Designing a nanobody against a LytTR family regulator

A helical methionine near the target's C-terminus stands out at this site, with the starting nanobody gathered around its side chain and backbone. The target is a LytTR family transcriptional regulator from Bacillota, possibly a single domain of it.

Target sequence: MSCDDIVYFEKKGRQAVIHTISENFKANMTTEEIWKQLDDKVFAHIHVSYIINLGHIRAIDGDEVVMDNEERLLIARSHKQNLKEKHMEFVRRMV

Starting nanobody: QVQLVESGGGSVQAGGSLRLSCAASGNISNIYRMGWFRQGPGKEREGVASILLRIGRTYYTDSVKGRFTISQDNAKNTIYLQMNSLKPEDTAMYFCAGFEYVEFGYSSTDDPDYWGRGTQVTVSS

Co-folded model of the target and the binder:
């Protein structure tokens, strides 16, 4: 998996599904193992099952985030404030 | 390996418009983001606008929002900066920049991997 734009990681038991703009891949890694390799200024947990790429947020709509691959993902209540703060910081850093 | 070439700079009166271009060539497959930086007389270089090339999402510094528009033509590997309602404080050398991504998506660094030579924009009163 080379240069592709990752939209989010989804927990599937002891594996993860890597969701990209075009297609999905399975990894023989847990999302916990993947998280240790990720930059926490670019990626965020929004749910126990979802680690999203902040650069691929199309919109935040109530309790859901709309991602660039058109999927809507639930934002757990405990993650909502942190997501808003991290997204704002990400946008500021992108200039 | 990667070459960024800016064009479109010049002199214009306040209230005028200019369009900058930056053509990218070489081994560009790993560039995920391009943008414009500027450096005015006696000032530090600052970010102006950037674009995520795959999805087209744009970002702007506050002082140019509503006046400047970054865009791209993927067939030509070129980004543009349309600058409207120019002010004397927009006077600067404008640089095109490219950012390479790292494993698992974007790099979080603020430092571009590639720079153009710059093009001068001068806005007179």
């Amino acid at each position: 998996m080379s240069c592709d734009d990752i939209v989010y990681f989804e927990k599937k038991g002891r594996q993860a599904v890597i969701h990209t703009i075009s297609e999905n891949f399975k990894a023989n890694m847990t999302t916990e193992e993947i998280w240790k390799q990720l930059d926490d200024k670019v990626f965020a947990h929004i749910h126990v099952s979802y680690i999203i790429n902040l650069g691929h947020i199309r919109a935040i709509d109530g309790d859901e985030v709309v991602m660039d691959n058109e999927e809507r993902l639930l934002i757990a209540r405990s993650h909502k404030q942190n997501l808003k703060e991290k997204h704002m910081e990400f946008v500021r850093r992108m200039v | 390996q990667v070459q960024l070439v800016e064009s479109g700079g010049g002199s214009v009166q306040a209230g005028g418009s200019l369009r900058l271009s930056c053509a990218a060539s070489g081994n560009i497959s790993n560039i995920y983001r391009m943008g414009w930086f500027r450096q005015g007389p006696g000032k530090e270089r600052e970010g102006v606008a950037s674009i995520l090339l795959r999805i087209g999402r744009t970002y702007y510094t506050d002082s140019v929002k509503g006046r400047f528009t970054i865009s791209q033509d993927n067939a030509k590997n070129t980004i543009y900066l349309q600058m409207n309602s120019l002010k004397p404080e927009d006077t600067a050398m404008y640089f095109c920049a490219g950012f390479e991504y790292v494993e698992f998506g974007y790099s979080s660094t603020d430092d571009p991997d590639y720079w153009g030579r710059g093009t001068q924009v001068t806005v007179s009163s």

The structures are computed, so every effect on binding is a prediction rather than a measurement. Numbering is sequential along each chain, not an antibody scheme.

Initially, binder Arg33, Ser50, Leu52 and Tyr59 surround that methionine, target Met94. Binder Arg54 and Arg57 pair with target aspartates, while CDR3 lies near target Gln37 to Val42. Each candidate makes replacements in the current lead, which begins as the starting nanobody and changes only when a candidate outranks it.

1. What does E103Y + Y106S do? Prediction: It ranks worse. Binder Tyr103 meets target Ser2, but Ser106 gives up the tyrosine's hydrogen bond to target His56 and its packing around Val42 and Phe90. New contacts from binder Tyr32 to target Asp4 and binder Val102 to target Cys3 apparently do not compensate.

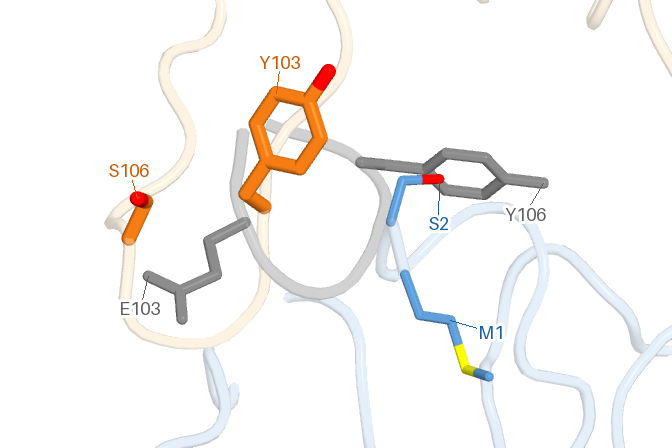
E103Y + Y106S near target Met1 and Ser2, with old side chains gray, new ones orange and target residues blue. Each close-up shows one of several predicted models, with close polar atoms joined by dashes; only those that persist from model to model count as bonds in the text.

2. How does Y106R + S108P fare? Prediction: Predicted affinity decreases. Binder Arg106 only grazes target Cys3, and Pro108 rests against target Val42 without the hydroxyl that bonded to Asp39. The pose shifts, and binder Phe104 leaves target Gln37 and Leu38.

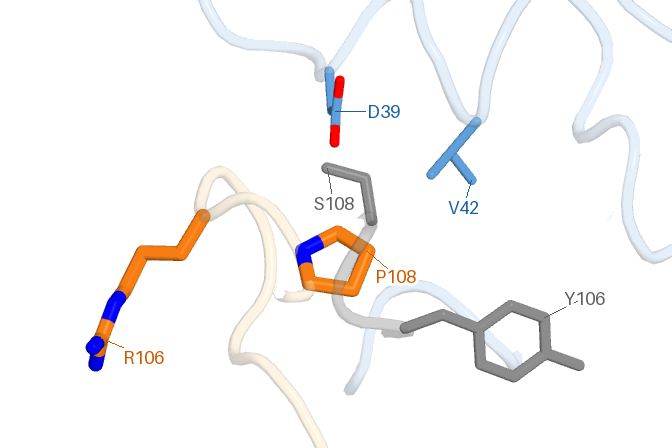
Y106R + S108P with target Asp39 and Val42.

3. What about I55Y + Y106S? Prediction: It ranks better and becomes the current lead. Binder Tyr55 keeps the isoleucine's contacts with target His56 and Asp68 and also reaches Ile21. Ser106 has no stable partner, but binder Val102 and Phe104 form backbone hydrogen bonds with target Cys3 and Met1, and binder Tyr32 meets target Asp4. Since Y106S also appears in candidate 1, the accompanying replacement seems decisive, perhaps because the ring at 55 covers more surface.

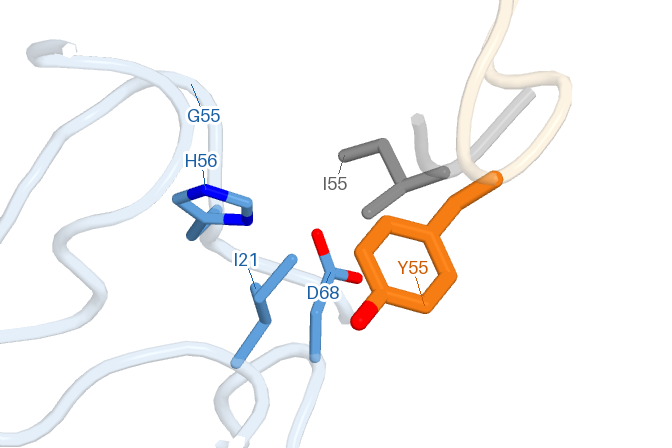
I55Y with target Ile21, Gly55, His56 and Asp68.

4. What follows from Y32F + S50D? Prediction: It ranks far worse, with no reliable placement. In the lead, binder Tyr32 touches target Asp4, and binder Ser50 hydrogen-bonds to the backbone of target Met94. Aspartate may bury a charge where a small hydroxyl fits, though its effect is not isolated.

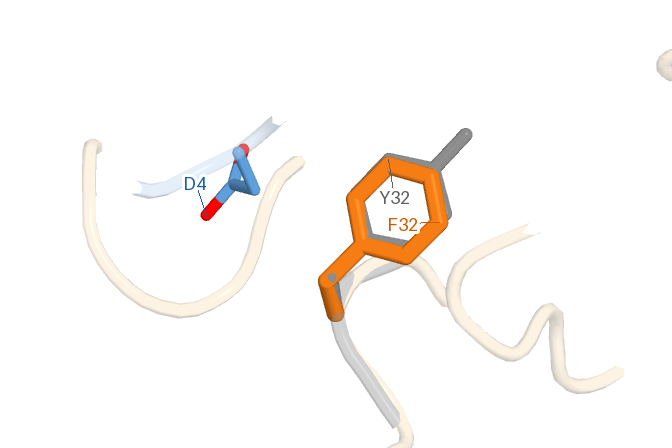
Y32F overlaid on the lead's pose beside target Asp4.

5. Where does V102I + D110Y rank? Prediction: It is disfavored by the calculation. Binder Ile102 preserves the backbone bond to target Cys3. Binder Tyr110 trades a salt bridge with target Arg93 for packing against Asp39 and Val42, suggesting that the charge pair is worth more.

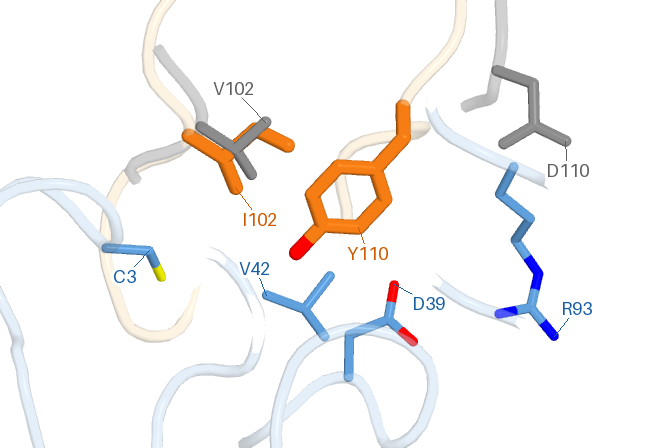
V102I + D110Y with target Cys3, Asp39, Val42 and Arg93.

6. What happens with R54Q + Y55L? Prediction: Predicted affinity decreases sharply. Neutral Gln54 cannot reproduce the binder arginine's salt bridges to target Asp4 and Asp5. Binder Leu55 merely brushes target Ile21, His56 and Asp68, which tyrosine covers, so charge pairing and packing recede together.

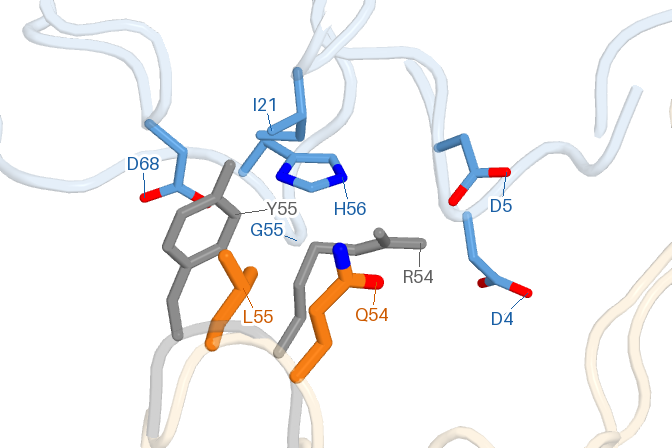
R54Q + Y55L with target Asp4, Asp5, Ile21, His56 and Asp68.

7. How does Y32L + Y59A compare? Prediction: It is strongly disfavored, and the modelled complex is uncertain. The lead's Tyr59 lies against target Val91 and Met94, a nonpolar patch that alanine is probably too short to cover. Losing the binder's ring beside target Asp4 may also matter.

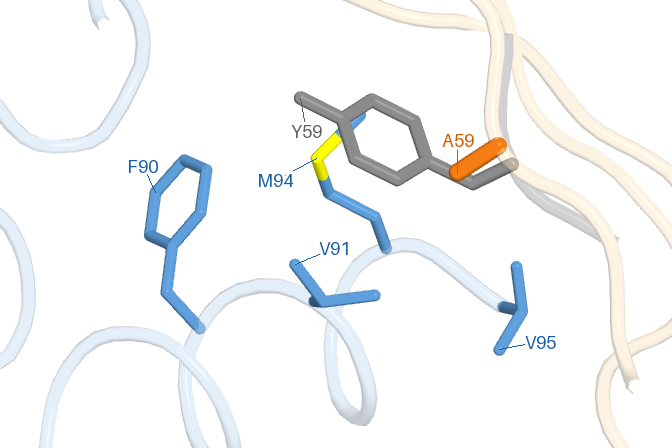
Y59A with target Phe90, Val91, Met94 and Val95.

8. What does L52R + D110S change? Prediction: It is predicted to weaken binding greatly. Binder Arg52 stays against target Met94, adding a salt bridge to Asp4 and hydrogen bonds to Gly55 and His56. However, binder Arg54 loses target Asp4, and binder Ser110 loses the bridge to target Arg93. The neighboring arginines may compete for the same aspartate.

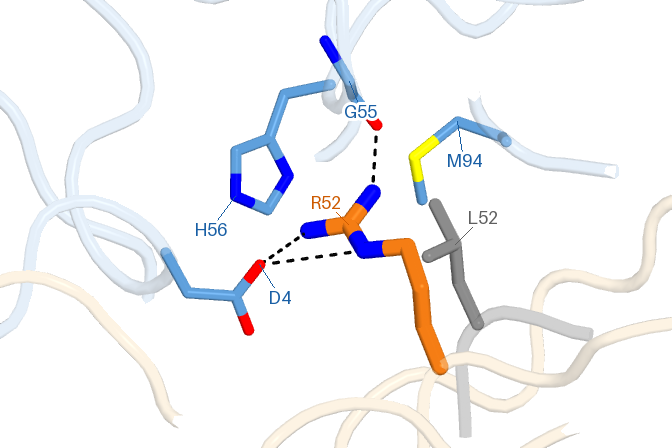
L52R with target Asp4, Gly55, His56 and Met94.

9. What about Y55N + E103L? Prediction: It ranks far worse. Binder Asn55 exchanges ring packing for hydrogen bonds to target Gly55 and Asp68. Binder Leu103 makes the opposite trade, dropping a hydrogen bond to target Met1 to lie against Cys3, Ile6 and Phe9. The new contacts seem a poor substitute, and binder Arg54 also leaves target Ile21.

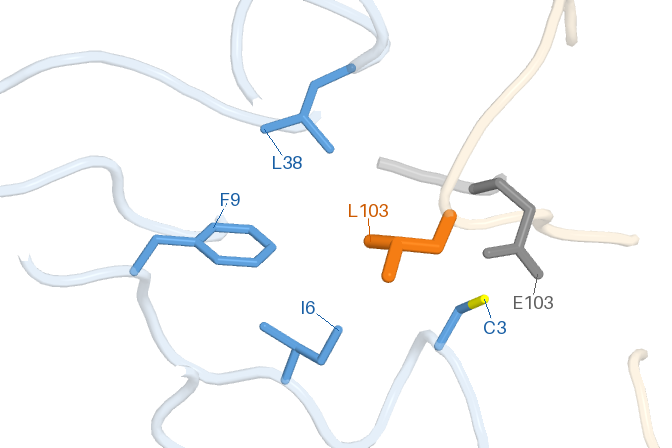
E103L with target Cys3, Ile6, Phe9 and Leu38.

10. How does S50L + L52W fare? Prediction: The calculation strongly disfavors it and finds no convincing arrangement. Binder Ser50 and Leu52 both meet target Met94 in the lead. Enlarging them plausibly crowds the methionine, and leucine lacks serine's hydrogen-bonding hydroxyl.

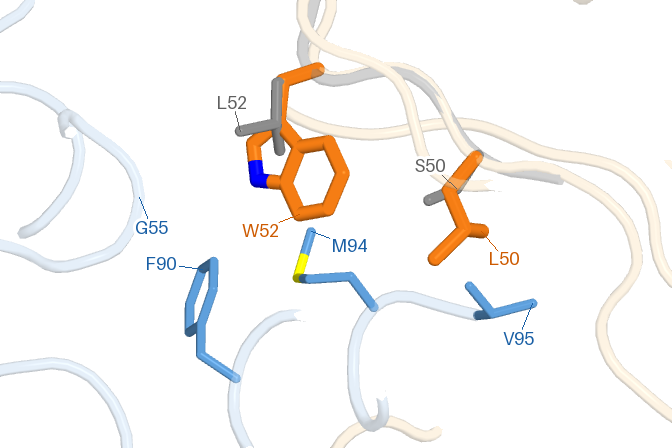
S50L + L52W overlaid on the lead's pose, with target Gly55, Phe90, Met94 and Val95.

11. What comes of R33S + R57N? Prediction: Predicted affinity decreases steeply, leaving the pose unresolved. In the lead, binder Arg33 holds target Met94, while binder Arg57 bonds to the backbone of target Gly55 and Ile57 and pairs with Asp68. Shorter, neutral side chains probably cannot span these gaps.

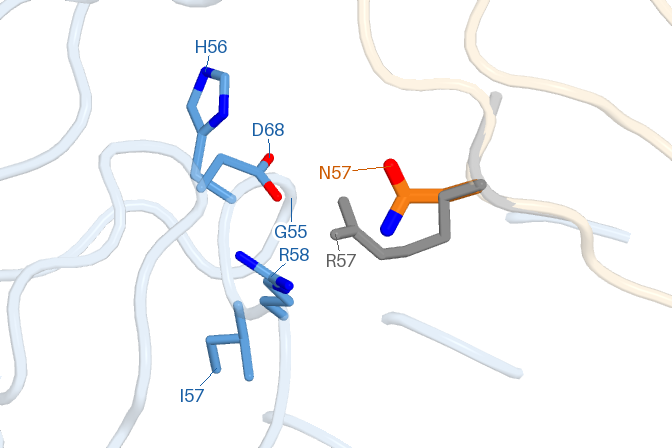
R57N overlaid on the lead's pose, with target Gly55 to Arg58 and Asp68.

12. Where does Y55G + E103Y rank? Prediction: It ranks far worse, without a dependable complex. Glycine removes the binder ring covering target Ile21, His56 and Asp68, while tyrosine replaces the glutamate that bonds to target Met1. Either loss could contribute.

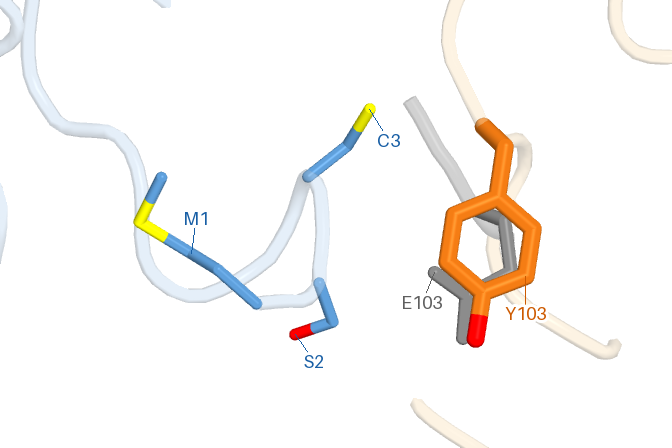
E103Y with target Met1, Ser2 and Cys3.

13. What does V102I + F104G do? Prediction: It is predicted to weaken binding substantially. The binder loses its backbone bonds from these positions to target Cys3 and Met1, along with packing against Ile6 and Leu38. Because Ile102 keeps its bond in candidate 5, the likelier cause is glycine, which removes a nonpolar anchor and may loosen the loop.

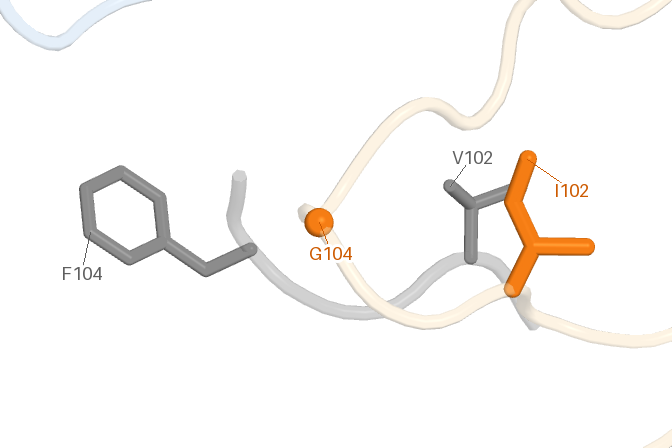
V102I + F104G, with no target residue near enough to draw.

14. How does F104Y + S108L compare? Prediction: It is heavily disfavored. Binder Tyr104 makes no lasting contact, perhaps because its hydroxyl suits the nonpolar patch at target Ile6 poorly. Binder Leu108 touches target Val42 but forfeits the hydrogen bond to Asp39, and binder Arg54 loses its bridge to target Asp4.

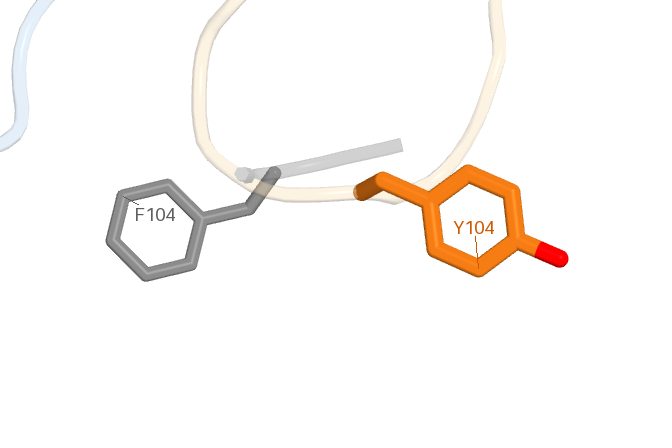
F104Y, with no target residue within drawing range.

15. What happens with R33V + Y59W? Prediction: It ranks far worse and cannot be placed reliably. Both binder positions flank target Met94 in the lead. Valine cannot supply arginine's side-chain hydrogen bond, and tryptophan may be too bulky beside target Val91.

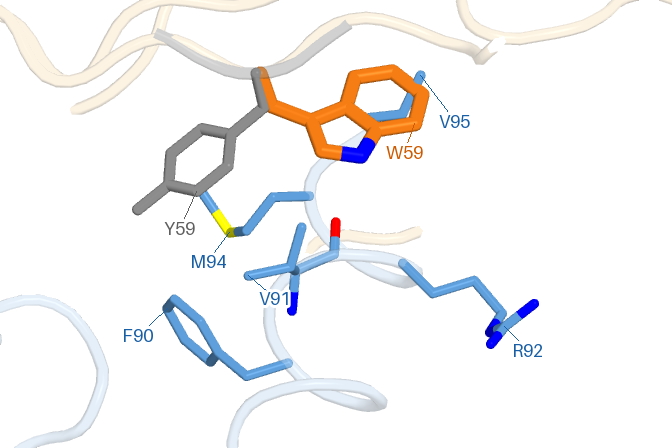
Y59W overlaid on the lead's pose, with target Phe90, Val91 and Met94.

16. What about Y101I + F104I? Prediction: Predicted affinity increases, making this the current lead. Binder Ile104 retains the backbone bond to target Met1 and the contact with Ile6, and exchanges Leu38 for Cys3 and Phe43. Binder Ile101 keeps target Ser2 but releases Asp4. A branched, nonpolar side chain may fit better at 104, although neither replacement is tested alone.

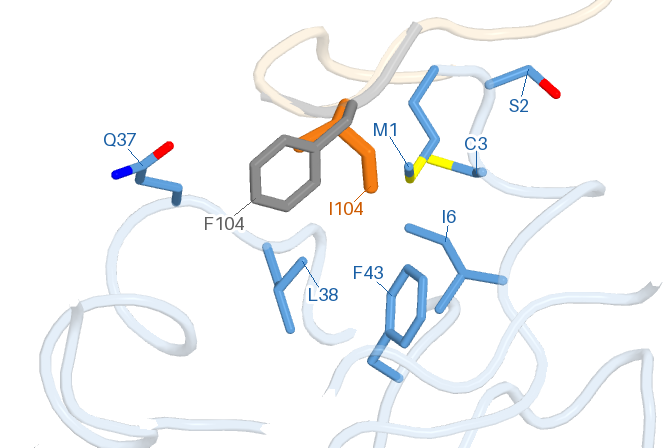
F104I with target Met1, Cys3, Ile6, Leu38 and Phe43.

17. What follows from Y59R + V102I? Prediction: The calculation strongly disfavors it, and no trustworthy pose emerges. Arginine brings a charge to where binder Tyr59 covers target Phe90, Val91 and Met94, a plausible mismatch. V102I, at the binder's backbone link to target Cys3, may contribute, since every candidate carrying it loses.

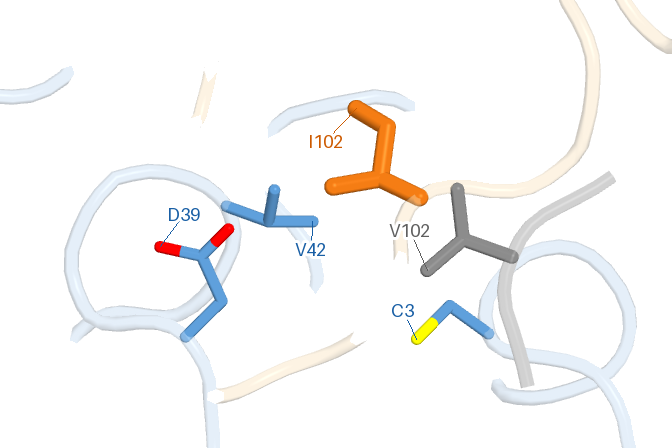
V102I overlaid on the lead's pose, with target Cys3, Asp39 and Val42.

18. How does E103I + S108E fare? Prediction: It ranks far worse, with its binding geometry in doubt. The lead's Glu103 and Ser108 hydrogen-bond to target Met1 and Asp39, respectively. Isoleucine has no polar side-chain group, and glutamate at 108 could repel the target aspartate.

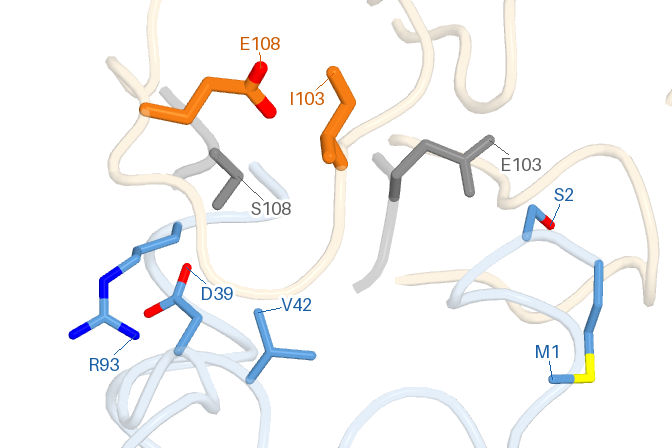
E103I + S108E with target Met1, Ser2, Asp39, Val42 and Arg93.

The best design overall is candidate 16, carrying I55Y + Y101I + F104I + Y106S. It ranks far better than the start, and its interface is modelled with confidence.

Final nanobody: QVQLVESGGGSVQAGGSLRLSCAASGNISNIYRMGWFRQGPGKEREGVASILLRYGRTYYTDSVKGRFTISQDNAKNTIYLQMNSLKPEDTAMYFCAGFEIVEIGSSSTDDPDYWGRGTQVTVSS

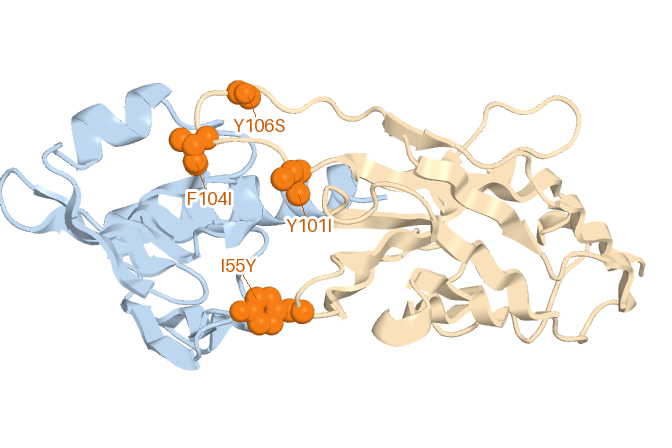
The final complex, with the target pale blue, the binder pale orange and side chains that differ from the start as orange spheres.

What does this target want from a binder? Around target Met94, the predictions favor the binder's original set: long Arg33, small polar Ser50, nonpolar Leu52 and aromatic Tyr59. They also favor complementary charges, with binder Arg54 facing target Asp4 and Asp5, binder Arg57 facing target Asp68, and binder Asp110 facing target Arg93. Tyrosine at binder position 55 spans target Ile21, His56 and Asp68.

In CDR3, the favored arrangement has binder Val102, Glu103 and Ile104 hydrogen-bonded to the target's N-terminal backbone, with Ile104 against target Cys3, Ile6 and Phe43. Binder Ser108 offers a hydroxyl to target Asp39.

Because replacements come in pairs, individual preferences remain inferences. The predictions argue against crowding target Met94 or adding charge beside it, shortening the binder's interface arginines, removing its ring at 55, and placing glycine or tyrosine at 104.